The target is a bacterial GxxExxY protein, or possibly one domain of it. Its site combines helices, strands and loops, with hydrophobic and charged side chains lying close together. The binder is a nanobody, numbered sequentially rather than by an antibody scheme. Every structure and binding outcome here is computed, with no measurement behind it.

Target sequence: MLESVYEEALAWELSEAGLRVERQKAVPILYKENVLATPLKLDLLLNGLVIVECKATSKYNDIFAAQCLTYLRLINLKLGIVVNFGERMVKDGFHRVVNGL

Starting nanobody: QVQLVETGGGLVQAGGSLRLSCATSGFTDNAFREGWYRQAPGKERELVASIIMGEVIYYADSVKGRFTISRDNAKNTISLEMNSLKPDDTAVYYCNIFFPLRKNGNNWGQGTQVTVSS

Here is the predicted structure of the unmutated complex.
Amino acid sequence: MLESVYEEALAWELSEAGLRVERQKAVPILYKENVLATPLKLDLLLNGLVIVECKATSKYNDIFAAQCLTYLRLINLKLGIVVNFGERMVKDGFHRVVNGL
Amino acid sequence: QVQLVETGGGLVQAGGSLRLSCATSGFTDNAFREGWYRQAPGKERELVASIIMGEVIYYADSVKGRFTISRDNAKNTISLEMNSLKPDDTAVYYCNIFFPLRKNGNNWGQGTQVTVSS
Repeated sequence: MLESVYEEALAWELSEAGLRVERQKAVPILYKENVLATPLKLDLLLNGLVIVECKATSKYNDIFAAQCLTYLRLINLKLGIVVNFGERMVKDGFHRVVNGL
Repeated sequence: QVQLVETGGGLVQAGGSLRLSCATSGFTDNAFREGWYRQAPGKERELVASIIMGEVIYYADSVKGRFTISRDNAKNTISLEMNSLKPDDTAVYYCNIFFPLRKNGNNWGQGTQVTVSS
């Protein structure tokens, strides 16, 4: 609940800054040339190129980066950002995940 | 306190080139997005080019193939190399540094005028 409020606020602010923001974006997964039935659901997709995954926890978990990297590889994108709204400082809540394909 | 100072604007003939520079200071963390905007008379400010988290570069369709954005971390500058300039590129160009969800997170320079004569 709190996570979704912060996610909406982030989406609004990114949109006001001129980025094209798609919320709760379903993206088909292509596996061995087959489209899987269950799509990948992204919290935000920026300009069709950057994944943003939102968390609201007191502790950042390395599994968040690993999950984000899996998403990037599945849909062949370079950059994801894991945003943890539970961090004490806003600047510490933004974690870059790079798919180095 | 974030400070941004643009240089490199001026008058140039159509087909010419300019290089804009933006000196950045007053922050130690990575910006979410660094970019260049422009505003022509009577028009809304529009995004021209940006770098998201140092990795993903975006260009407006109107400038693709003609403009190049770059970041020099050692010199703390964001540059916009503009080639094949057209009269429609005439505008005030603004450097921008963006930190979402932060007080005073959207930071602008004073702007530099670019005028392209036909």

Each candidate carries substitutions in the nanobody and is compared with the parent, the best design up to that point.

The first candidate combines E55->A in CDR2 with P100->V in CDR3. E55 forms salt bridges with target K78 and R96, hydrogen-bonds to K78 through the backbone and touches L79 and V98; P100 rests on target L10 and F94. If these were the only differences from the parent, would binding stay the same?

Prediction: No, it would fall sharply, and no reliable pose emerges. Alanine shortens one side chain while valine relaxes proline's hold on the backbone, and either could be responsible.

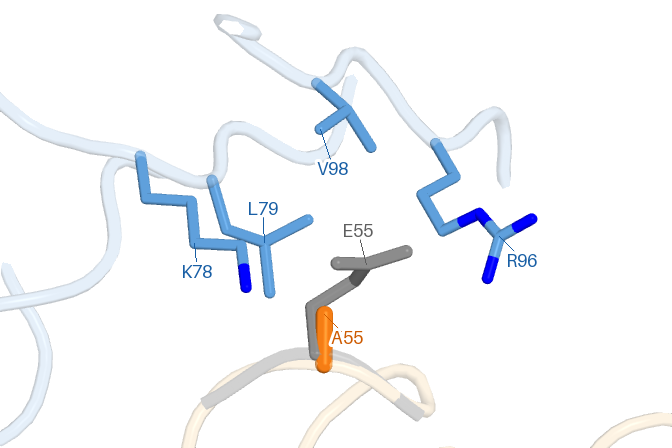
E55->A overlaid on the parent's pose near target K78, L79, R96 and V98, with the old side chain gray, the new one orange and target residues blue. Each close-up shows one of several predicted models, with close polar atoms joined by dashes; the discussion ignores those that don't recur across predictions.

Next come Y58->R in CDR2 and L101->I in CDR3. Y58 touches target N47, while L101 lies against target L10 and F85 and makes a backbone hydrogen bond to E13. Does this pair leave affinity intact?

Prediction: No, affinity drops steeply, and the binder cannot be placed with confidence. The added charge may be unwelcome, or isoleucine, which branches nearer the backbone, may fit leucine's space badly.

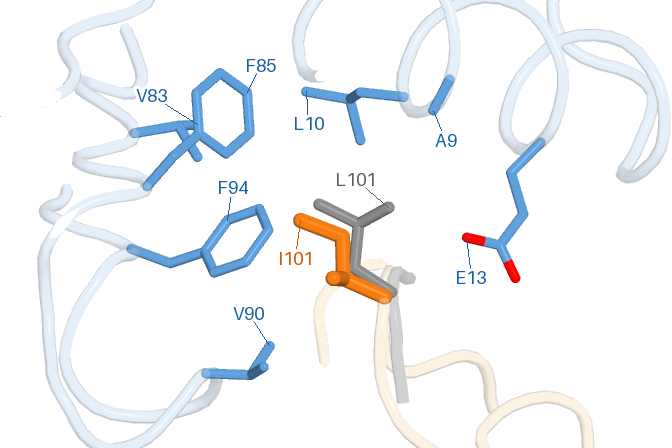
L101->I overlaid on the parent's pose, with target L10, E13, F85 and F94.

Another candidate pairs L101->I with I52->G in CDR2, where isoleucine meets target V50 and L79. How does this look for binding?

Prediction: Very poor; binding deteriorates greatly and the pose is uncertain. Glycine probably leaves a gap over the target's hydrophobic strands. L101->I is again under suspicion, though it has not appeared alone.

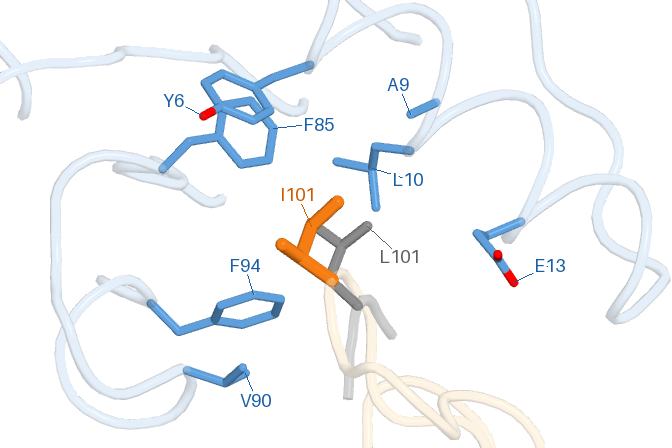
L101->I beside target Y6, L10, E13 and F85.

Consider F32->Y in CDR1 with F98->L in CDR3. F32 nestles among target L14, L46, I81 and F94, and F98 lies along target E13, L14 and A17. After these substitutions, does binding go down?

Prediction: Yes, it does. Y32 keeps phenylalanine's partners, but L98 only grazes L14 and A17, while binder R33 picks up target L19. A hydroxyl in greasy surroundings or thinner coverage of the helix could account for the loss.

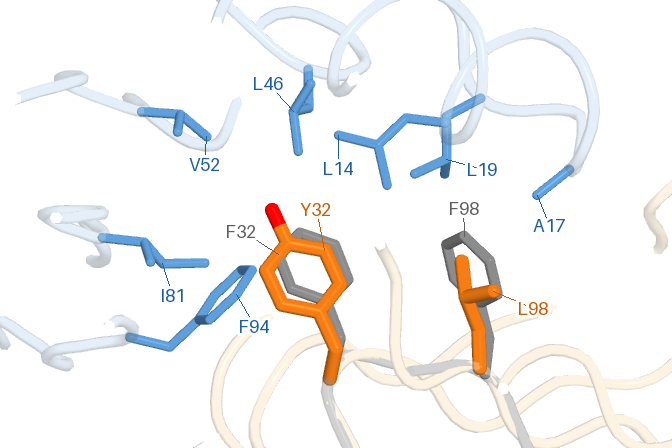
F32->Y and F98->L among target L14, A17, L46, I81 and F94.

Now F32->M, in that same hydrophobic cluster, accompanies V56->F in CDR2, where valine touches target L49, V50 and L79. With only these differences, would binding stay the same?

Prediction: No, it would decrease greatly, leaving no dependable pose. Both replacements are nonpolar, so shape is the likelier problem: methionine lacks a flat ring, and phenylalanine may overfill valine's place.

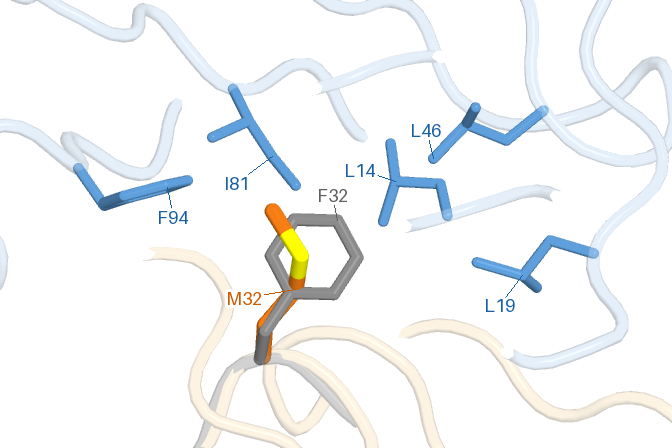
F32->M overlaid on the parent's pose, with target L14, L46, I81 and F94.

D29->E lengthens an acidic CDR1 side chain that touches target K91. Does it leave affinity intact?

Prediction: Yes, affinity is about the same. E29 holds no lasting contact with the target, which suggests that this touch on K91 contributes little. The parent keeps D29.

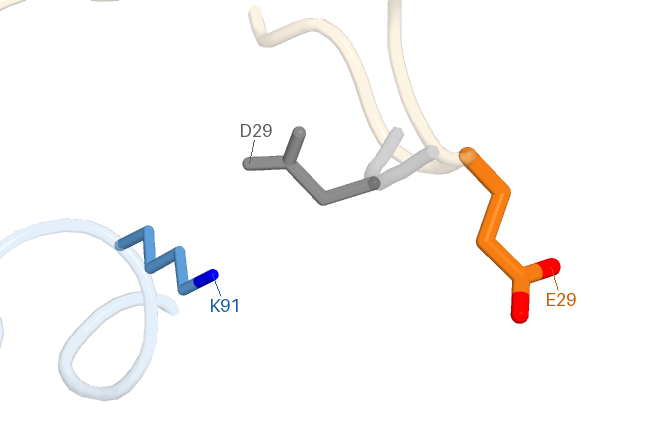
D29->E near target K91.

F32->G and F98->G remove the ring among target L14, L46, I81 and F94 and the ring along target E13, L14 and A17. How does this look for binding?

Prediction: Very poor; binding falls steeply and no trustworthy arrangement is found. Much nonpolar surface disappears and the backbone gains freedom, so the cost cannot be assigned to one position.

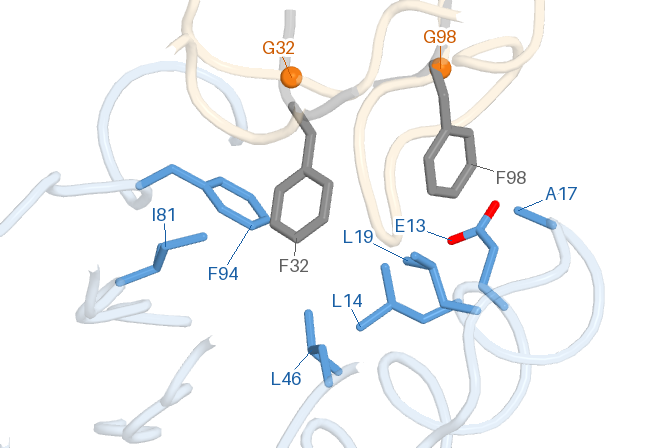
F32->G and F98->G overlaid on the parent's pose, with target E13, L14, A17, L46, I81 and F94.

I52->L and M53->D alter neighbours in CDR2. I52 meets target V50 and L79; M53 lies against target I81 and R96, with a backbone hydrogen bond to R96. Does binding go down?

Prediction: Yes, by a wide margin, and the placement becomes unreliable. Although aspartate could in principle pair with R96, it would bring charge close to hydrophobic I81. Leucine's different branching may also matter.

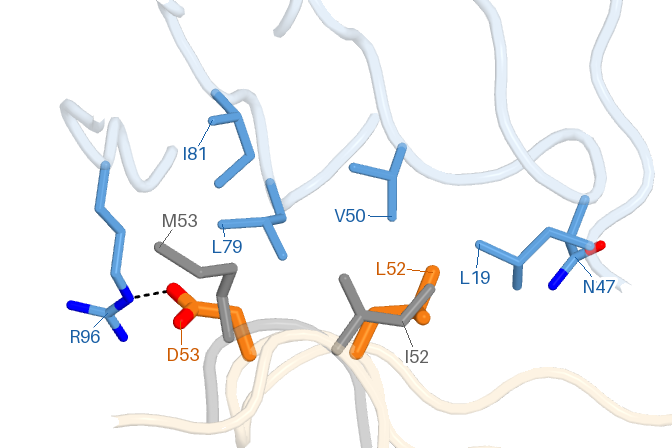
I52->L and M53->D near target V50, L79, I81 and R96.

I52->A and V56->L change side chains that share target V50 and L79, with V56 also reaching L49. If nothing else differed, would binding stay the same?

Prediction: No, it would drop sharply, without a well-defined pose. Enlarging one side chain apparently fails to compensate for shrinking the other. Both originals branch close to the backbone, which may suit this stretch of CDR2.

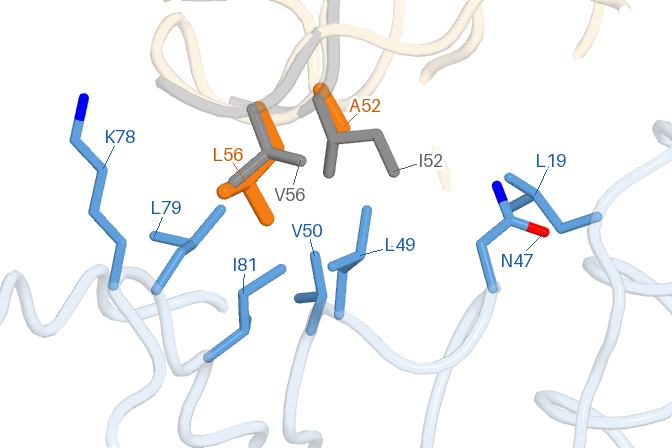
V56->L and I52->A overlaid on the parent's pose, with target L49, V50 and L79.

R33->T replaces a CDR1 arginine that hydrogen-bonds to the backbone of target A17. Does it leave affinity intact?

Prediction: Affinity actually increases, and this candidate becomes the parent. T33 merely brushes target L19, but binder Y37, L47 and R102 gain contacts with target A17, G18 and K91 respectively, while binder I52 loses target L79. Removing a long, charged side chain probably lets the framework settle closer, outweighing the lost hydrogen bond.

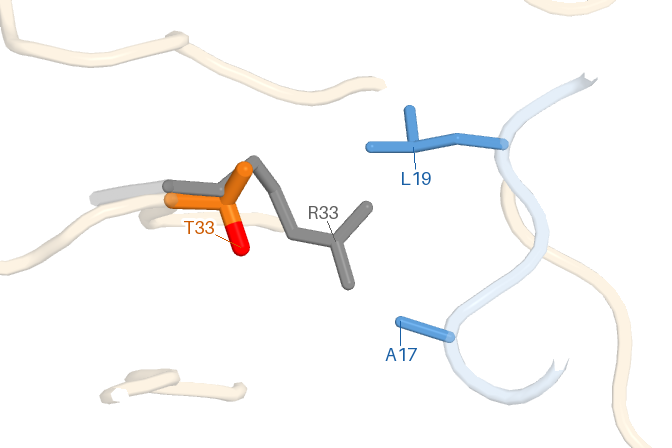
R33->T beside target A17 and L19.

On this parent, F32->Y is paired with E55->W. F32 still sits among target L14, L46, I81 and F94; E55 bonds with target K78 and R96 and touches L79 and V98. How does this look for binding?

Prediction: Very poor; binding deteriorates greatly and the pose is unresolved. Y32 retained its contacts earlier, so bulky tryptophan is the stronger suspect, although the parent and accompanying substitution both differ here.

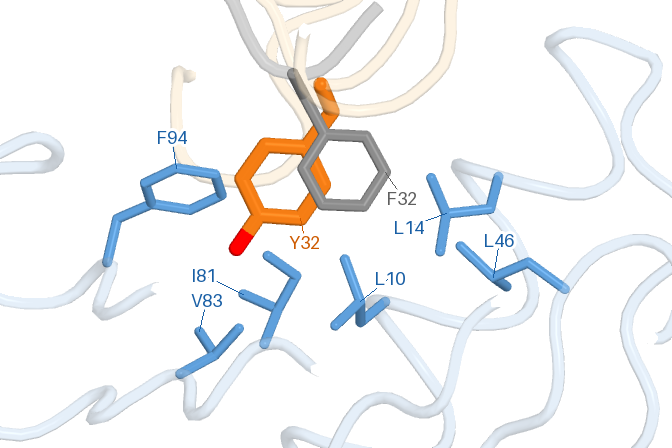
F32->Y among target L14, L46, I81 and F94.

P100->L acts alone on the CDR3 proline that rests on target L10 and F94. Does binding go down?

Prediction: Yes, it goes down. L100 touches L10 and L14 but not F94. Binder T33 and Y58 gain target L19 and L49, whereas binder F32, L47 and E55 lose target F94, G18 and V98 respectively. Such scattered changes suggest that proline's compact, rigid ring helps seat the whole binder.

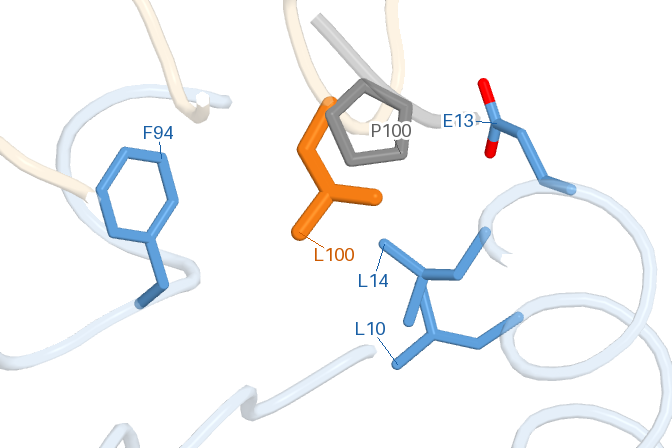
P100->L near target L10, L14 and F94.

F98->H and P100->S make CDR3 more polar. In this parent, F98 touches target E13 and A17, and P100 touches target L10 and F94. With only these differences, would binding stay the same?

Prediction: No, it would decrease. H98 makes only glancing contact with E13 and L14, and S100 keeps F94 but loses L10, despite a new salt bridge between binder D29 and target K91. Losing proline could explain this, so histidine's own effect remains open.

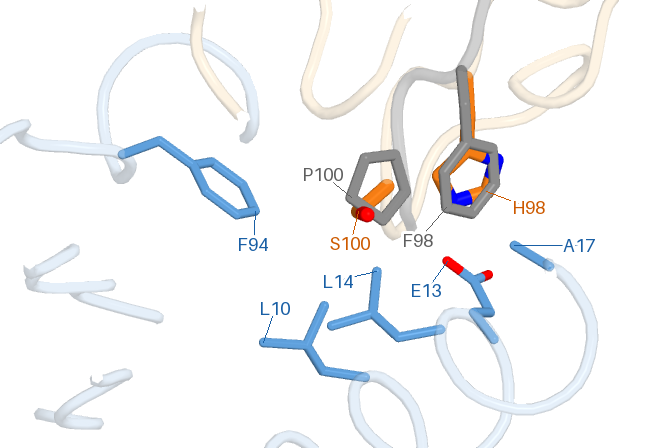
P100->S and F98->H with target L10, E13, L14, A17 and F94.

F32->I exchanges the ring among target L14, L46, I81 and F94 for a branched aliphatic side chain. Does it leave affinity intact?

Prediction: No, affinity drops. I32 reaches only F94. Hydrophobic character alone seems insufficient, since spanning this cluster appears to take the length and breadth of a ring.

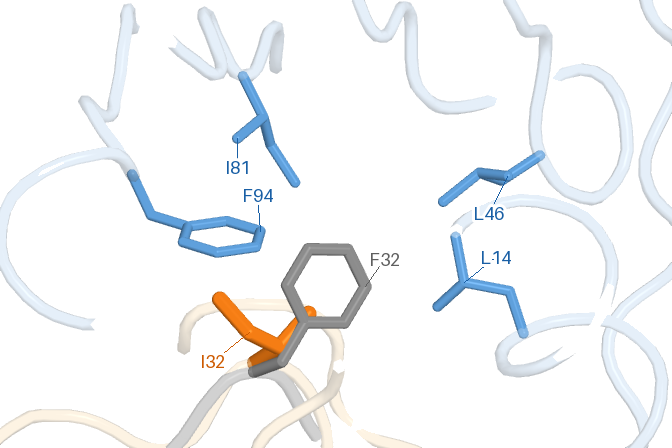
F32->I among target L14, L46, I81 and F94.

Now F32->I is joined by L101->D. L101 lies against target A9, L10 and F85, with its backbone hydrogen-bonded to E13. How does this look for binding?

Prediction: Very poor; binding falls greatly and no convincing pose remains. F32->I alone was less damaging, which implicates aspartate in the extra loss. It probably puts negative charge on a nonpolar patch, close to acidic E13.

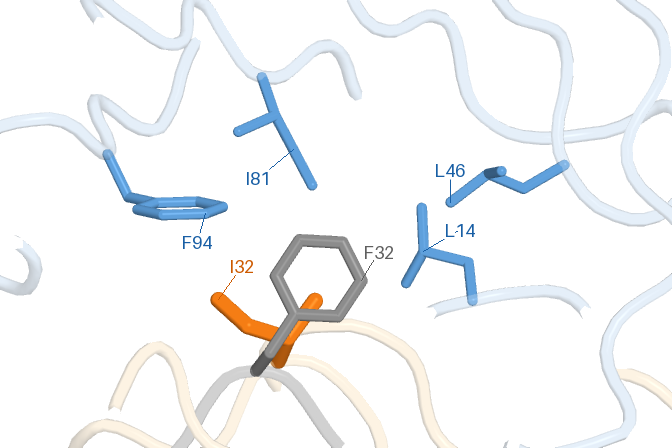
F32->I with target L14, L46, I81 and F94.

Take Y58->I with L101->F. Y58 touches target N47, and L101 has the same hold on target A9, L10, E13 and F85. Does binding go down?

Prediction: No, it goes up, and both substitutions pass into the new parent. I58 keeps N47 and adds target L19, while binder I52 gains target L19 and L79. F101 preserves leucine's contacts and backbone bond, and also leans on target E13 and V90. Better nonpolar coverage at either position could explain the gain.

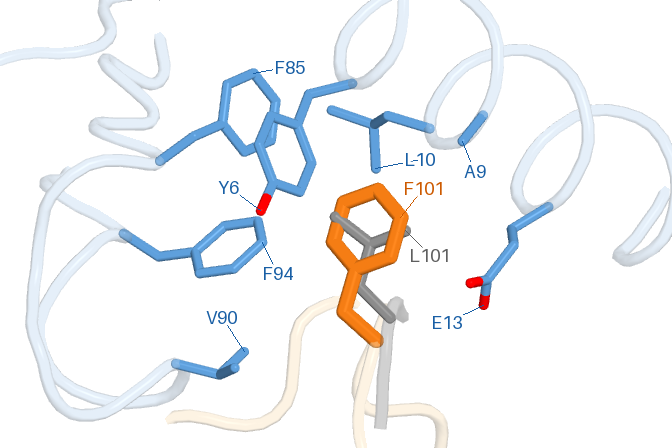
L101->F among target A9, L10, E13, F85 and V90.

E55->Q removes the charge from a side chain that forms salt bridges with target K78 and R96 and touches L79 and V98. If this were the only difference, would binding stay the same?

Prediction: Yes, roughly, and the parent keeps E55. Q55 gives up the salt bridges but retains L79 and V98 and makes a backbone hydrogen bond to K78. Size and shape may matter more than charge, consistent with the losses in candidates carrying alanine or tryptophan here.

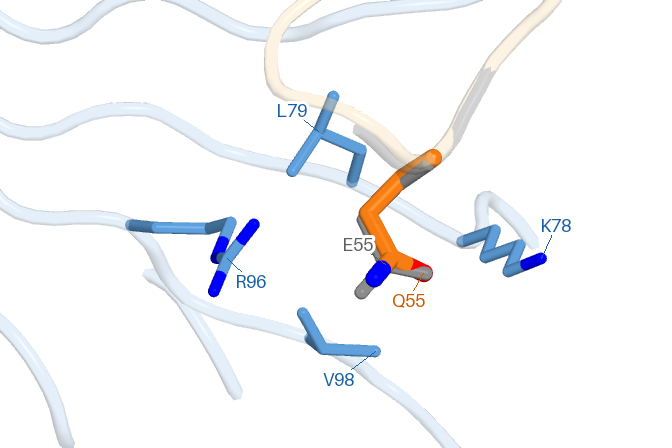
E55->Q near target K78, L79, R96 and V98.

F98->H returns, this time with F101->L. F98 lies along target E13, L14 and A17; F101 covers target A9, L10, E13, F85 and V90 and has a backbone bond to E13. Does this pair leave affinity intact?

Prediction: Affinity actually increases, making this the parent. H98 touches and hydrogen-bonds to E13. L101 keeps A9, L10, F85 and the backbone bond, while binder P100 loses target F94. Histidine plausibly suits the glutamate better than phenylalanine does, and with proline retained it makes a bond absent beside S100. Neither substitution is isolated, however.

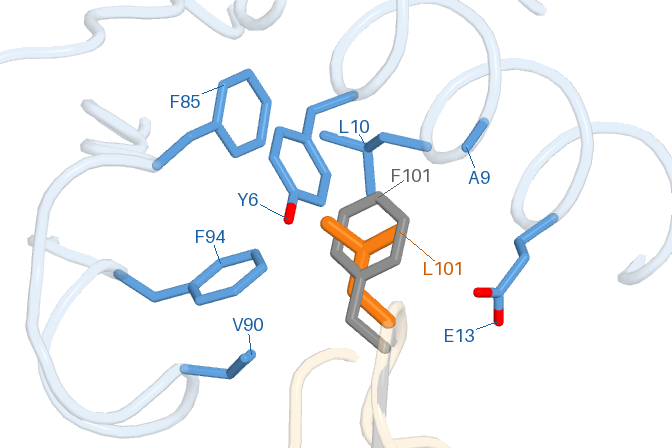
F101->L among target A9, L10, E13, F85 and V90.

D29->T and F32->R both alter CDR1. D29 touches target K91, and F32 occupies the cluster of target L14, L46, I81 and F94. How does this look for binding?

Prediction: Very poor; binding deteriorates greatly. Neither new residue keeps a stable contact. Binder A31 and P100 pick up target F94, while binder R102 loses target K91. Since losing the contact at position 29 cost little before, arginine's charge in hydrophobic surroundings is the likelier cause.

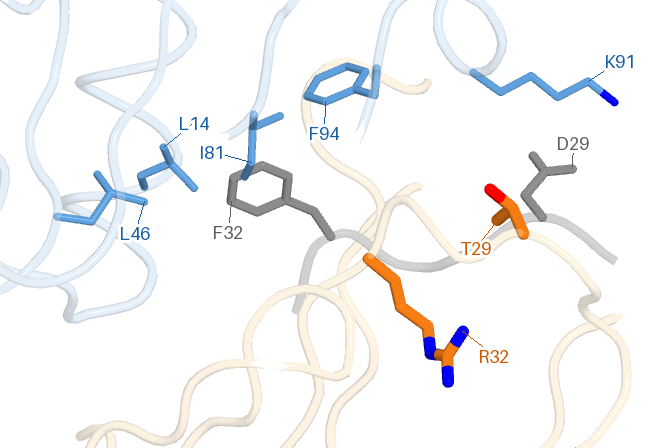
F32->R and D29->T with target L14, L46, I81, K91 and F94.

The best design overall is the candidate made with F98->H and F101->L. It differs from the start by R33->T, Y58->I and F98->H, position 101 having returned to leucine. Its predicted binding is far better than the start's, and its interface is modelled with confidence.

Final nanobody: QVQLVETGGGLVQAGGSLRLSCATSGFTDNAFTEGWYRQAPGKERELVASIIMGEVIIYADSVKGRFTISRDNAKNTISLEMNSLKPDDTAVYYCNIHFPLRKNGNNWGQGTQVTVSS

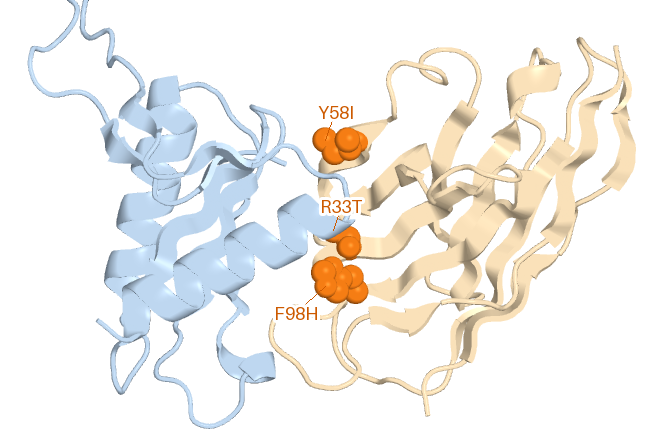
The whole final complex, with the target pale blue, the binder pale orange and side chains that differ from the start shown as orange spheres.

The predictions favor a binder that covers this target's hydrophobic surface with closely fitted side chains. At binder position 32 they favor phenylalanine, spanning target L14, L46, I81 and F94. Over the target's strands they favor keeping I52, M53 and V56, although these were only changed in pairs. Position 55 accepts glutamate or glutamine against target L79 and V98, so its salt bridges appear optional.

Along the helix bearing target L10 and E13, the predictions favor proline at binder position 100 and leucine or phenylalanine at 101, with a backbone hydrogen bond to E13. A small threonine at 33 is preferred to arginine, apparently making room for framework contacts with target A17 and G18. Isoleucine at 58, beside target N47, and histidine at 98, bonded to target E13, belong to the best combination without individual proof, and position 29 seems to matter little.

The predictions argue against putting charge into the nonpolar sites at binder positions 32 and 101, trimming contact residues to glycine or alanine, crowding CDR2 with large rings, and assuming that one hydrophobic side chain can stand in for another.